Tuning an antibody Fv against a DUF768 domain-containing protein

An aspartate stands amid methionine and leucine side chains on a helical face of the target, a DUF768 domain-containing protein from Rhizobiaceae. The starting Fv was modelled over that face. Every structure here was computed, so read each effect on binding as a prediction, not a measurement.

Target: MAKTDWPKEPLTSETMKMLDRILREWCAEQDCEPSSEAAIVQAKALIDWFEFGVRDEAELARLLRDELTTKQS

Starting Fv: VH: EVQLQQSGPELVKPGASVKMSCKASGYTFTDHDMHWVKQKPGQGLEWIGYIDPEDGKTKYNEKFKGKATLTSDKSSSTAYMELSSLASEDSAVYYCAREEYLFGRFYWGQGTLVTVSA VL: NIMMTQSPSSLAVSAGEKVTMSCKSSQSLLSDIANINLLAWYQQKPGQSPKLLIYWASYRASGVPDRFTGSGSGTDFTLTISSVQAEDLAVYYCHQQYDGTTFGGGTKLEIK

In silico complex, binder last:
Amino acid sequence: MAKTDWPKEPLTSETMKMLDRILREWCAEQDCEPSSEAAIVQAKALIDWFEFGVRDEAELARLLRDELTTKQS
Amino acid sequence: EVQLQQSGPELVKPGASVKMSCKASGYTFTDHDMHWVKQKPGQGLEWIGYIDPEDGKTKYNEKFKGKATLTSDKSSSTAYMELSSLASEDSAVYYCAREEYLFGRFYWGQGTLVTVSA
Amino acid sequence: NIMMTQSPSSLAVSAGEKVTMSCKSSQSLLSDIANINLLAWYQQKPGQSPKLLIYWASYRASGVPDRFTGSGSGTDFTLTISSVQAEDLAVYYCHQQYDGTTFGGGTKLEIK
């Protein structure tokens, strides 16, 4: 699943709801709109992590927050 | 299940106003912007504007400023659009659509047909 | 405001044929930071609400058959149907959310 030579799977309706919830909660914490550049970057990162194989909601949410914190230090 | 149930068809006379509704269920109403889109018979989709149900903030397509008024009621999870000074060019199907955070995708209601007839 | 122009306005093909349709924006829809294009394609069958086919120019939505392919970048985008089926009878709209919200005028696909 993580290799570039494997087909991408389309996101299921359930997966889209889960990722949308994660992004909404992140945007609320950051006080940003879904159309903002920051939110768009996070949306792409979230989908990339899911396609890489990360499926757990809590882990995906943590990864979004870790990436921001890590880059600041 | 996310559902957007729109009010029934309206037959109105020129110069009148109409107020239509979009009742949301299956999600937290205040968490997502509600958009409105016009479609004249046999024609394309035209964005009207949105409302943020959390604080009532709106944004309008300039073409529809003064024509459309967007409101919402948190307690009933219902968004509203009022069209004023109706003319024949206002005859159309009007959709409400919930914007998802992921890429801003629209989840659409079934549409409300408005017919302006002399 | 970003203008969206679709062409052709309509076309008719036989089942099994390849179809391409164009969407052009008056300014770039590419997010420099995310390196993605904020362009979607919607399918609207007669009497139905629009249904998402493609997001970010080239990503297929869930349940969308492999015959639908989105491509392009910046200002020029294409929706391709590799082997048209009878059920593909619809109007196809492009949709940008780079700045505000704009739909293209639509391309009507008919099956001979």
């Amino acid at each position: 699943m993580a290799k570039t030579d494997w087909p991408k799977e389309p996101l299921t309706s359930e997966t889209m709801k889960m990722l949308d919830r994660i992004l909404r909660e992140w945007c609320a914490e950051q006080d940003c709109e879904p159309s903002s550049e920051a939110a768009i970057v996070q949306a792409k990162a979230l989908i990339d992590w899911f396609e890489f194989g990360v499926r757990d909601e809590a882990e995906l949410a943590r990864l979004l927050r870790d990436e921001l914190t890590t880059k600041q230090s | 299940e996310v559902q957007l149930q729109q009010s029934g068809p309206e037959l109105v006379k020129p110069g009148a106003s109409v107020k239509m509704s979009c009742k949301a269920s299956g999600y937290t109403f205040t968490d997502h912007d509600m958009h409105w889109v016009k479609q004249k018979p046999g024609q394309g989709l035209e964005w009207i504007g949105y409302i943020d149900p959390e604080d009532g903030k709106t944004k309008y397509n300039e073409k529809f400023k003064g024509k459309a008024t967007l409101t919402s009621d948190k307690s009933s999870s219902t968004a509203y659009m009022e069209l004023s000074s109706l003319a024949s060019e206002d005859s159309a199907v009007y959709y409400c659509a919930r914007e998802e955070y992921l890429f801003g995708r629209f989840y659409w209601g079934q549409g409300t047909l408005v017919t302006v007839s002399a | 405001n970003i203008m969206m122009t679709q062409s052709p306005s309509s076309l008719a093909v036989s089942a099994g044929e390849k179809v391409t349709m164009s969407c052009k924006s008056s300014q770039s829809l590419l997010s420099d930071i995310a390196n993605i294009n904020l362009l979607a394609w919607y399918q609207q069958k007669p009497g139905q609400s629009p249904k998402l086919l493609i997001y970010w120019a080239s990503y297929r939505a869930s349940g969308v058959p492999d015959r639908f392919t989105g491509s392009g970048s910046g200002t020029d985008f294409t929706l391709t149907i590799s082997s048209v089926q009878a059920e593909d009878l619809a109007v196809y709209y492009c949709h940008q959310q780079y700045d505000g919200t704009t739909f293209g005028g639509g391309t009507k696909l008919e099956i001979k």

That aspartate, Asp20, lay against the third heavy-chain binding loop, while the light chain covered the helix running through Glu37, Ile40 and Lys44. Numbering is sequential along each chain. Antibody residues are marked heavy or light, and all others are the target's. Each candidate was compared with the reference, the best design up to that point.

The first candidate changed heavy Asp31 to Trp and heavy Leu102 to Trp. The aspartate had formed a salt bridge with Arg24, while the leucine touched Met16, Leu19, Asp20 and Ala43 and hydrogen-bonded to Asp20 through its backbone. The pair was predicted to impair binding. No reliable pose emerged, so lost charge and added bulk both remained suspects.

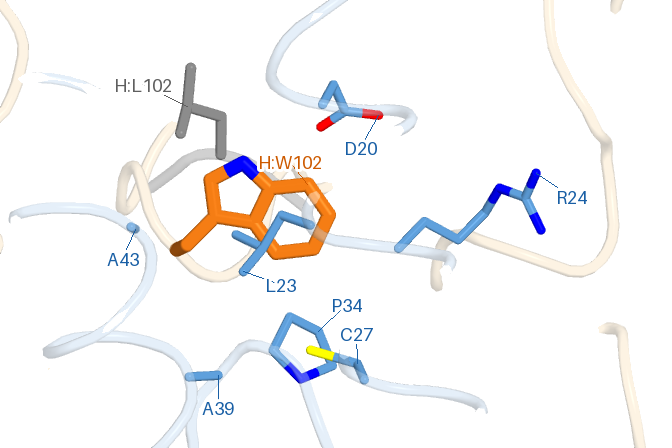
Heavy Leu102 to Trp, laid onto the earlier pose near Asp20, Leu23 and Ala43, with the old side chain gray, the new one orange and target residues blue. Each close-up shows one of several predicted models, with close polar atoms joined by dashes; a bond that most other predictions lack is treated as absent in the text.

Next came heavy Glu100 to Asp with heavy Tyr101 to His. The glutamate sat against the like-charged Asp20. The tyrosine lay across Leu23, Arg24, Cys27 and Pro34, its backbone bonded to Asp20. This candidate came out behind in the prediction, with its placement uncertain. Histidine may have been too polar for that largely greasy patch.

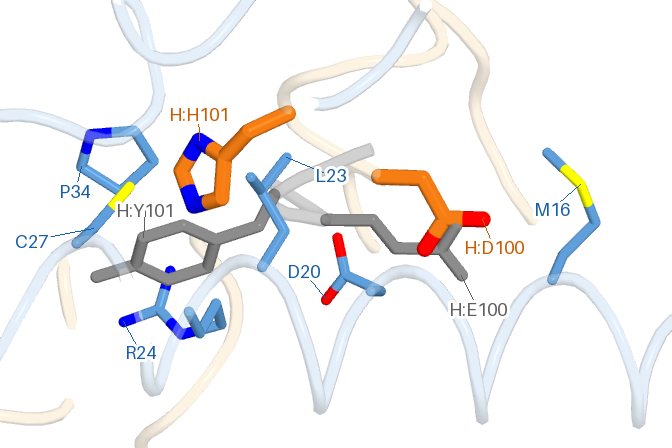
Heavy Tyr101 to His and heavy Glu100 to Asp, near Asp20, Leu23, Arg24 and Pro34.

Heavy Asp31 to Tyr replaced the partner of Arg24, alongside light Arg60 to Val at a position that only grazed Pro10. The result was expected to be a weaker binder. The model could not settle on a pose, but losing the salt bridge seemed the likelier cause.

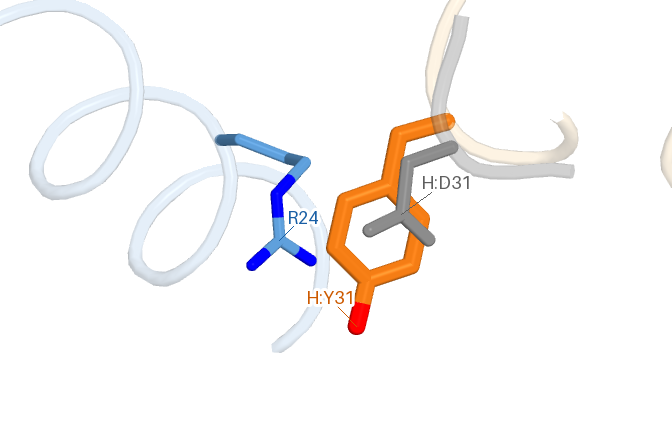
Heavy Asp31 to Tyr, laid onto the earlier pose beside Arg24.

Light Ile33 to Lys altered a first-loop residue resting on Glu37 and Val41. The modelled interface improved, and this became the reference. Lysine gave up the Val41 contact but stayed against Glu37 and formed a salt bridge with it. A positive charge probably suited that acidic neighbor better than plain hydrocarbon.

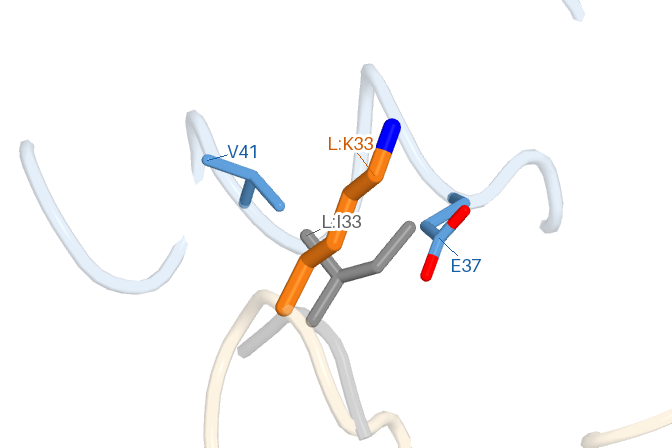
Light Ile33 to Lys, with Glu37 and Val41.

Light Ser31, which in the new reference just brushed Ile40, was changed to Tyr. The mutation was expected to hurt badly. The ring reached Glu37 and Ile40, while light Ala34 lost Ile40 and heavy Glu100 no longer rested on Asp20. The binder may have shifted, though these contacts hardly explained so large a drop.

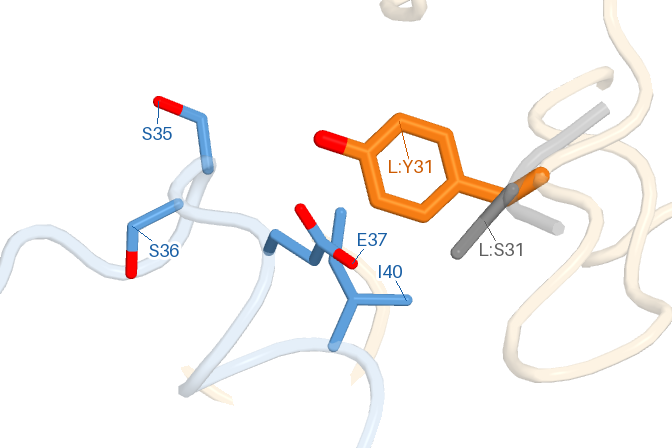
Light Ser31 to Tyr, with Ser35, Glu37 and Ile40.

Light Ser31 to Tyr was then combined with heavy Glu99 to Leu, at a residue marginally in contact with Pro34. This candidate fell far behind in the prediction and had no dependable pose. Since the tyrosine alone had been costly, little could be learned about the leucine.

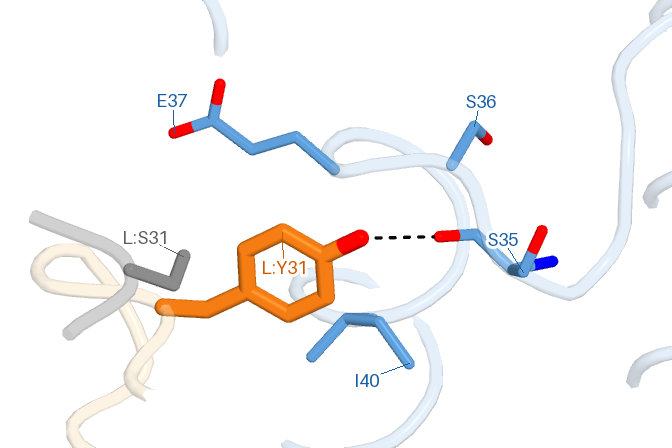
Light Ser31 to Tyr, near Ser36, Glu37 and Ile40.

Heavy Tyr101 to His returned, now with light Ala34 to Ser. The tyrosine covered the patch around Leu23 and Pro34, and the alanine touched Ile40 and Val41. The modelled interface deteriorated sharply, leaving no trustworthy pose. Both mutations put polar groups against nonpolar surface, a plausible cause that could not be pinned on either.

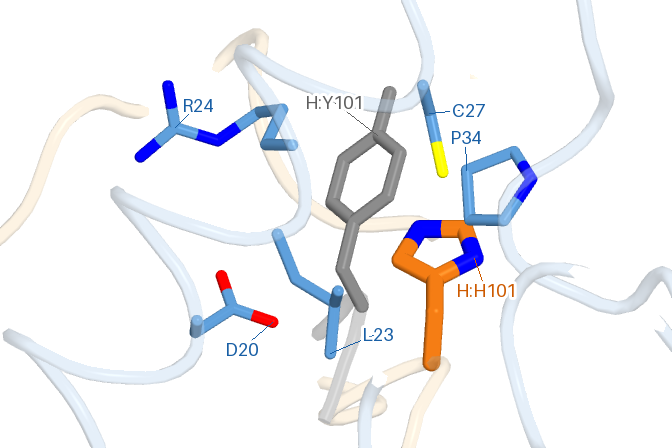
Heavy Tyr101 to His, with Leu23, Arg24, Cys27 and Pro34.

Light Ser31 to Met tried a flexible side chain where serine skimmed Ile40. It was predicted to impair binding severely, and the placement was unresolved. This reference seemed to tolerate larger residues there poorly.

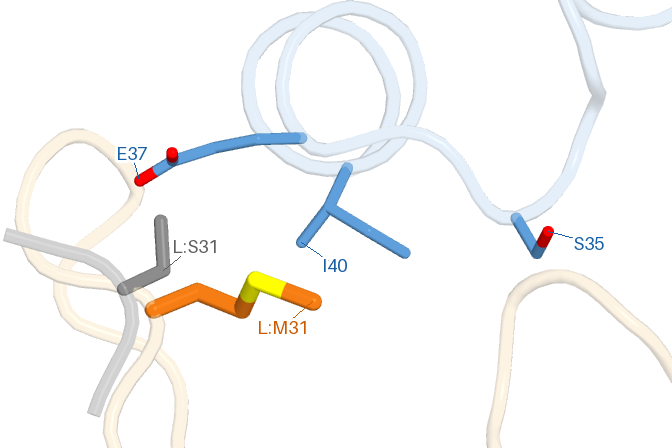
Light Ser31 to Met, with Ser35, Glu37 and Ile40.

Light Lys33 to Phe exchanged the partner of Glu37 for an aromatic ring. The candidate was expected to be a much weaker binder. There was no firm pose to inspect, but phenylalanine could not keep the salt bridge and may also have fitted poorly.

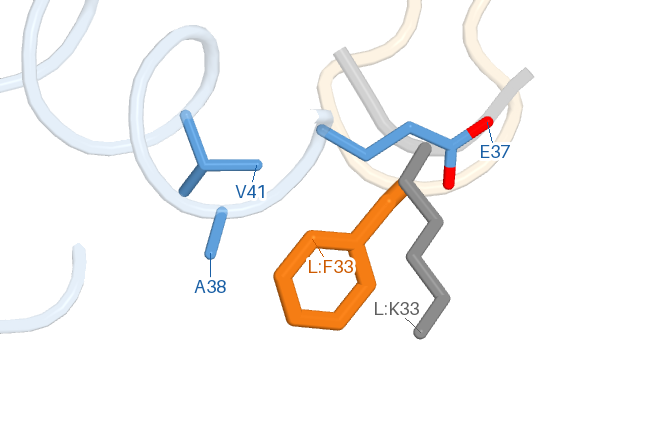
Light Lys33 to Phe, with Glu37, Ala38 and Val41.

Another candidate paired heavy Phe103 to Ile with light Gln97 to Asn. The phenylalanine touched Met16 and Ile47, whereas the glutamine had no consistent target contact. It came out ahead in the prediction, and both mutations were kept. Isoleucine held only Met16, asparagine stayed off the target, light Tyr55 gained Met16, and heavy Glu100 eased off Asp20. The smaller side chain perhaps let the loops settle differently, but neither mutation was tested alone.

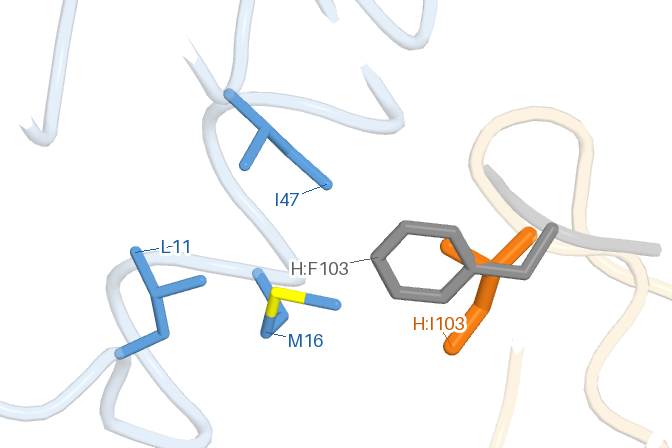
Heavy Phe103 to Ile, with Leu11, Met16 and Ile47.

On this reference, light Ser31 to Tyr was tried again, the serine now grazing Glu37 and Ile40. Predicted binding was essentially unchanged. As before, tyrosine lay against both and light Ala34 lost Ile40. Its cost apparently depended on the rest of the design, for reasons these contacts did not reveal.

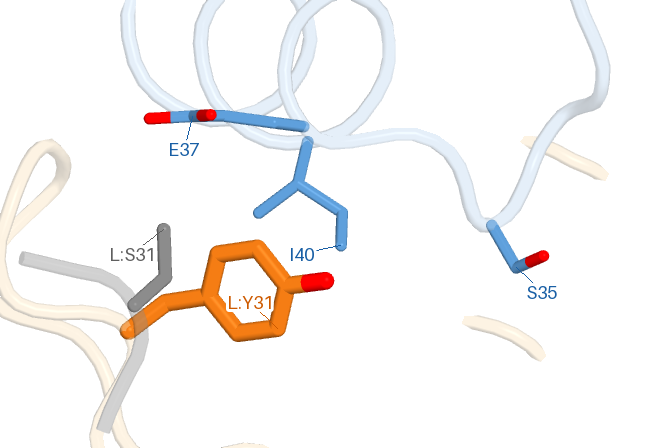
Light Ser31 to Tyr, beside Ser35, Glu37 and Ile40.

Heavy Glu100 to Asp, by itself, shortened the acid near Asp20. It came out level in the prediction and was not kept. Aspartate touched Asp20 and preserved the like-charge pairing, which may be why little changed. This also hinted that histidine had been the problem in the earlier pair.

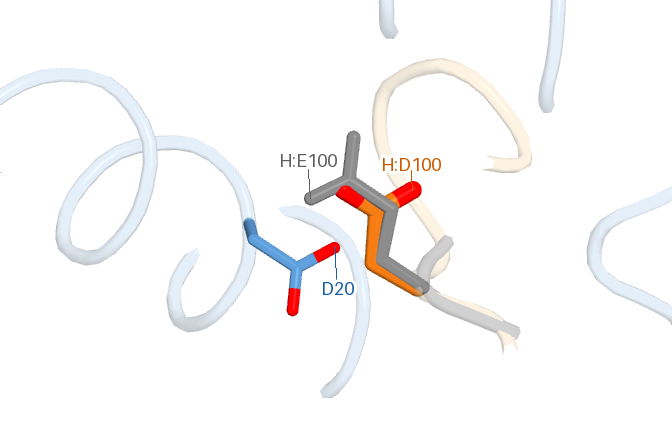
Heavy Glu100 to Asp, next to Asp20.

Heavy Tyr101 to Ile came with light Tyr98 to Arg. The heavy tyrosine spanned Leu23, Arg24, Cys27 and Pro34, while the light one made no steady contact. Together they were predicted to improve binding and formed the new reference. Isoleucine lost Cys27 but kept the rest, including the backbone bond to Asp20. Arginine formed a salt bridge with Glu37, which also gained a hydrogen bond from light Ser31 as light Lys33 drew back. The new charge pair may have helped, though its share could not be isolated.

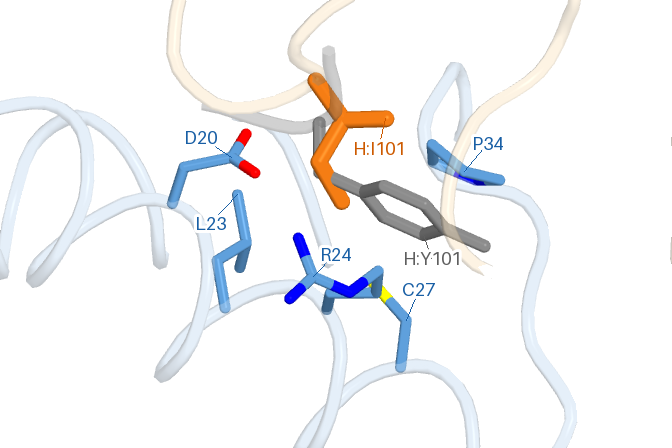
Heavy Tyr101 to Ile, with Asp20, Leu23, Arg24, Cys27 and Pro34.

Heavy Leu102 to Tyr and light Arg98 to Trp followed. The leucine nestled among Met16, Leu19, Asp20, Ala43 and Ile47, and the arginine paired with Glu37. The modelled interface deteriorated greatly. Tyrosine touched only Leu23 and Ala43, tryptophan scarcely reached Glu37, and the backbone bonds from heavy positions 101 and 102 to Asp20 both disappeared. The ring probably displaced the loop, with the lost salt bridge a possible further cost.

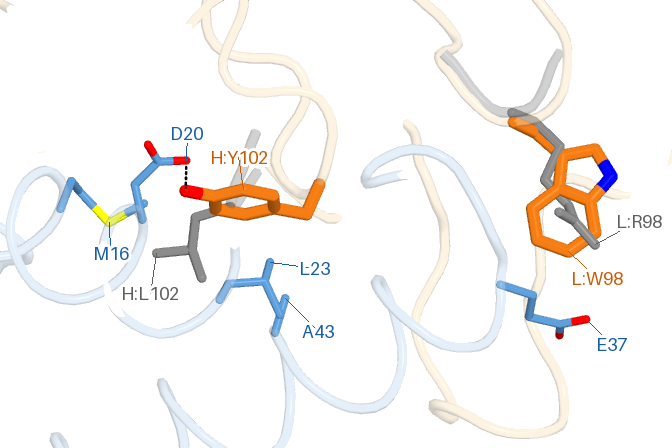
Heavy Leu102 to Tyr and light Arg98 to Trp, with the old binder laid onto the new pose near Asp20, Leu23, Glu37 and Ala43.

Heavy Glu100 to Asp was joined by heavy Ile103 to Ser, changing residues that lay on Asp20 and Met16, respectively. The pair was expected neither to help nor to hurt, and the reference stood. Aspartate stayed against Asp20, serine nearly let go of Met16, and heavy Leu102 traded Ile47 for Leu23. A large side chain at heavy 103 therefore seemed dispensable.

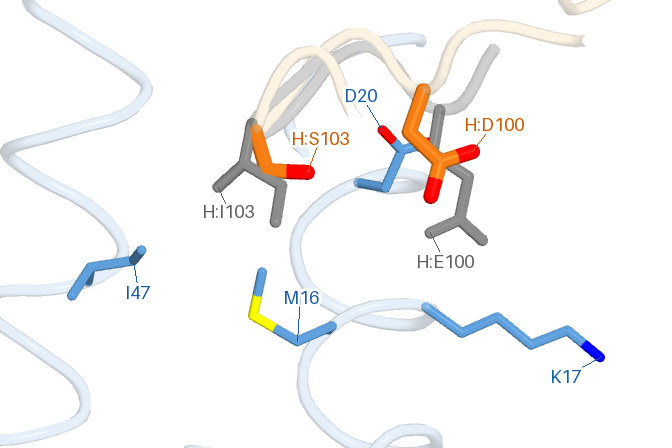
Heavy Glu100 to Asp and heavy Ile103 to Ser, with Met16, Asp20 and Ile47.

Light Ser31 to Met was paired with light Lys33 to Ala. The serine hydrogen-bonded to Glu37, while the lysine by now only skirted Glu37 and Val41. This was expected to be a weaker binder. Methionine touched Glu37 and Ile40, and alanine rested on Glu37 with a backbone bond, but light Arg98 lost its salt bridge. Those new contacts probably could not replace the polar side chains around the acid.

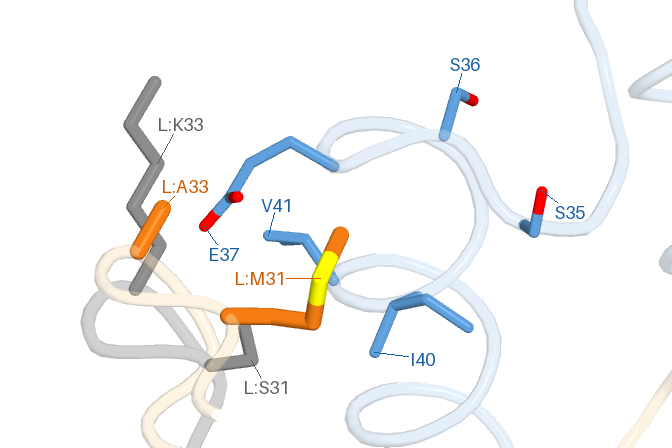
Light Ser31 to Met and light Lys33 to Ala, with Glu37, Ile40 and Val41.

Heavy Asp31 to Glu lengthened the partner of Arg24. Predicted binding held steady, and aspartate was retained. Glutamate kept both the contact and the salt bridge, suggesting that charge mattered more than length.

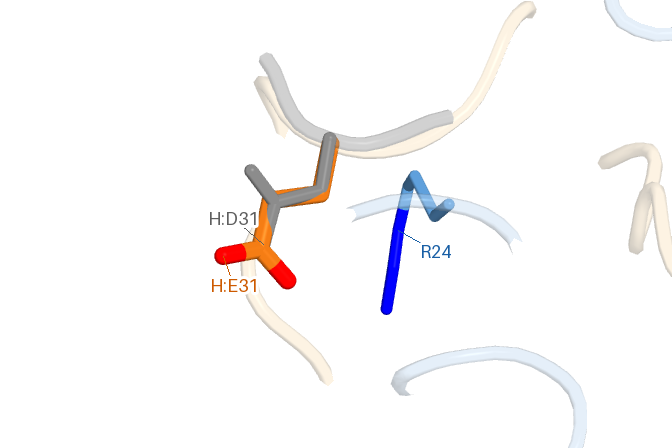
Heavy Asp31 to Glu, beside Arg24.

Heavy Leu102 to Ile came with light Ile36 to Phe. The leucine filled its site between Met16 and Ile47, and the light isoleucine lay on Ile40 and Lys44. The combination was expected to hurt. The new isoleucine kept the Asp20 backbone bond, lost Met16 and gained Leu23 and Leu46, while phenylalanine kept the same partners. Shape may have mattered, but the contacts offered no clear explanation.

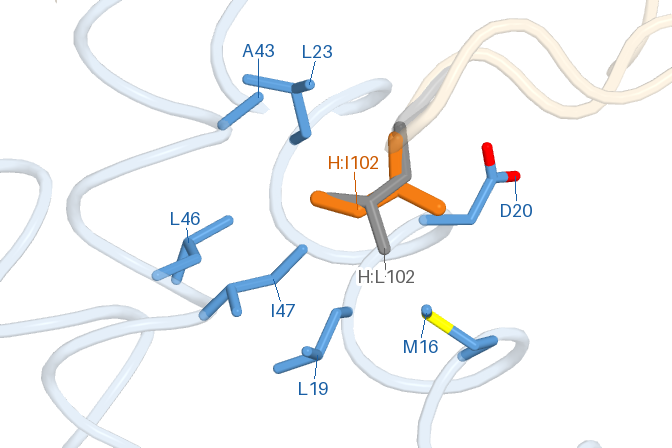
Heavy Leu102 to Ile, with Met16, Leu19, Asp20, Leu23, Leu46 and Ile47.

The best design overall carried heavy Tyr101 to Ile and Phe103 to Ile, plus light Ile33 to Lys, Gln97 to Asn and Tyr98 to Arg. It was expected to be a much stronger binder than the start, with moderate confidence in its modelled interface.

Final Fv: VH: EVQLQQSGPELVKPGASVKMSCKASGYTFTDHDMHWVKQKPGQGLEWIGYIDPEDGKTKYNEKFKGKATLTSDKSSSTAYMELSSLASEDSAVYYCAREEILIGRFYWGQGTLVTVSA VL: NIMMTQSPSSLAVSAGEKVTMSCKSSQSLLSDKANINLLAWYQQKPGQSPKLLIYWASYRASGVPDRFTGSGSGTDFTLTISSVQAEDLAVYYCHQNRDGTTFGGGTKLEIK

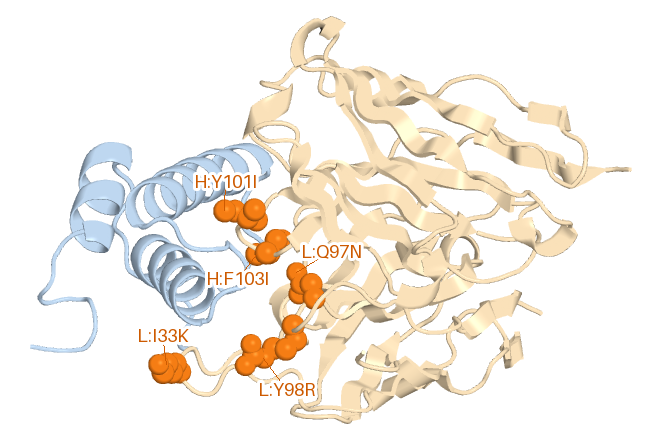
The whole final complex, with the target pale blue, the binder pale orange and side chains that differ from the start as orange spheres.

For this target, the predictions favored a hydrophobic center flanked by complementary charges. Heavy 101 and 102 held Asp20 through their backbones, with isoleucine over Leu23 and Pro34 and leucine between Met16 and Ile47. Arg24 suited either acid at heavy 31. Glu37 favored a positive partner, first light Lys33 and later light Arg98, with a small serine at light 31. Light Ala34, Ile36, Leu38 and Trp56 supplied nonpolar cover from Ile40 to Ile47, although none was varied alone.

The predictions argued against aromatics at heavy 31 or 102 and histidine at heavy 101, all seen only in paired mutations. They also disfavored stripping positive charge from around Glu37, and bulk at light 31 was neutral at best.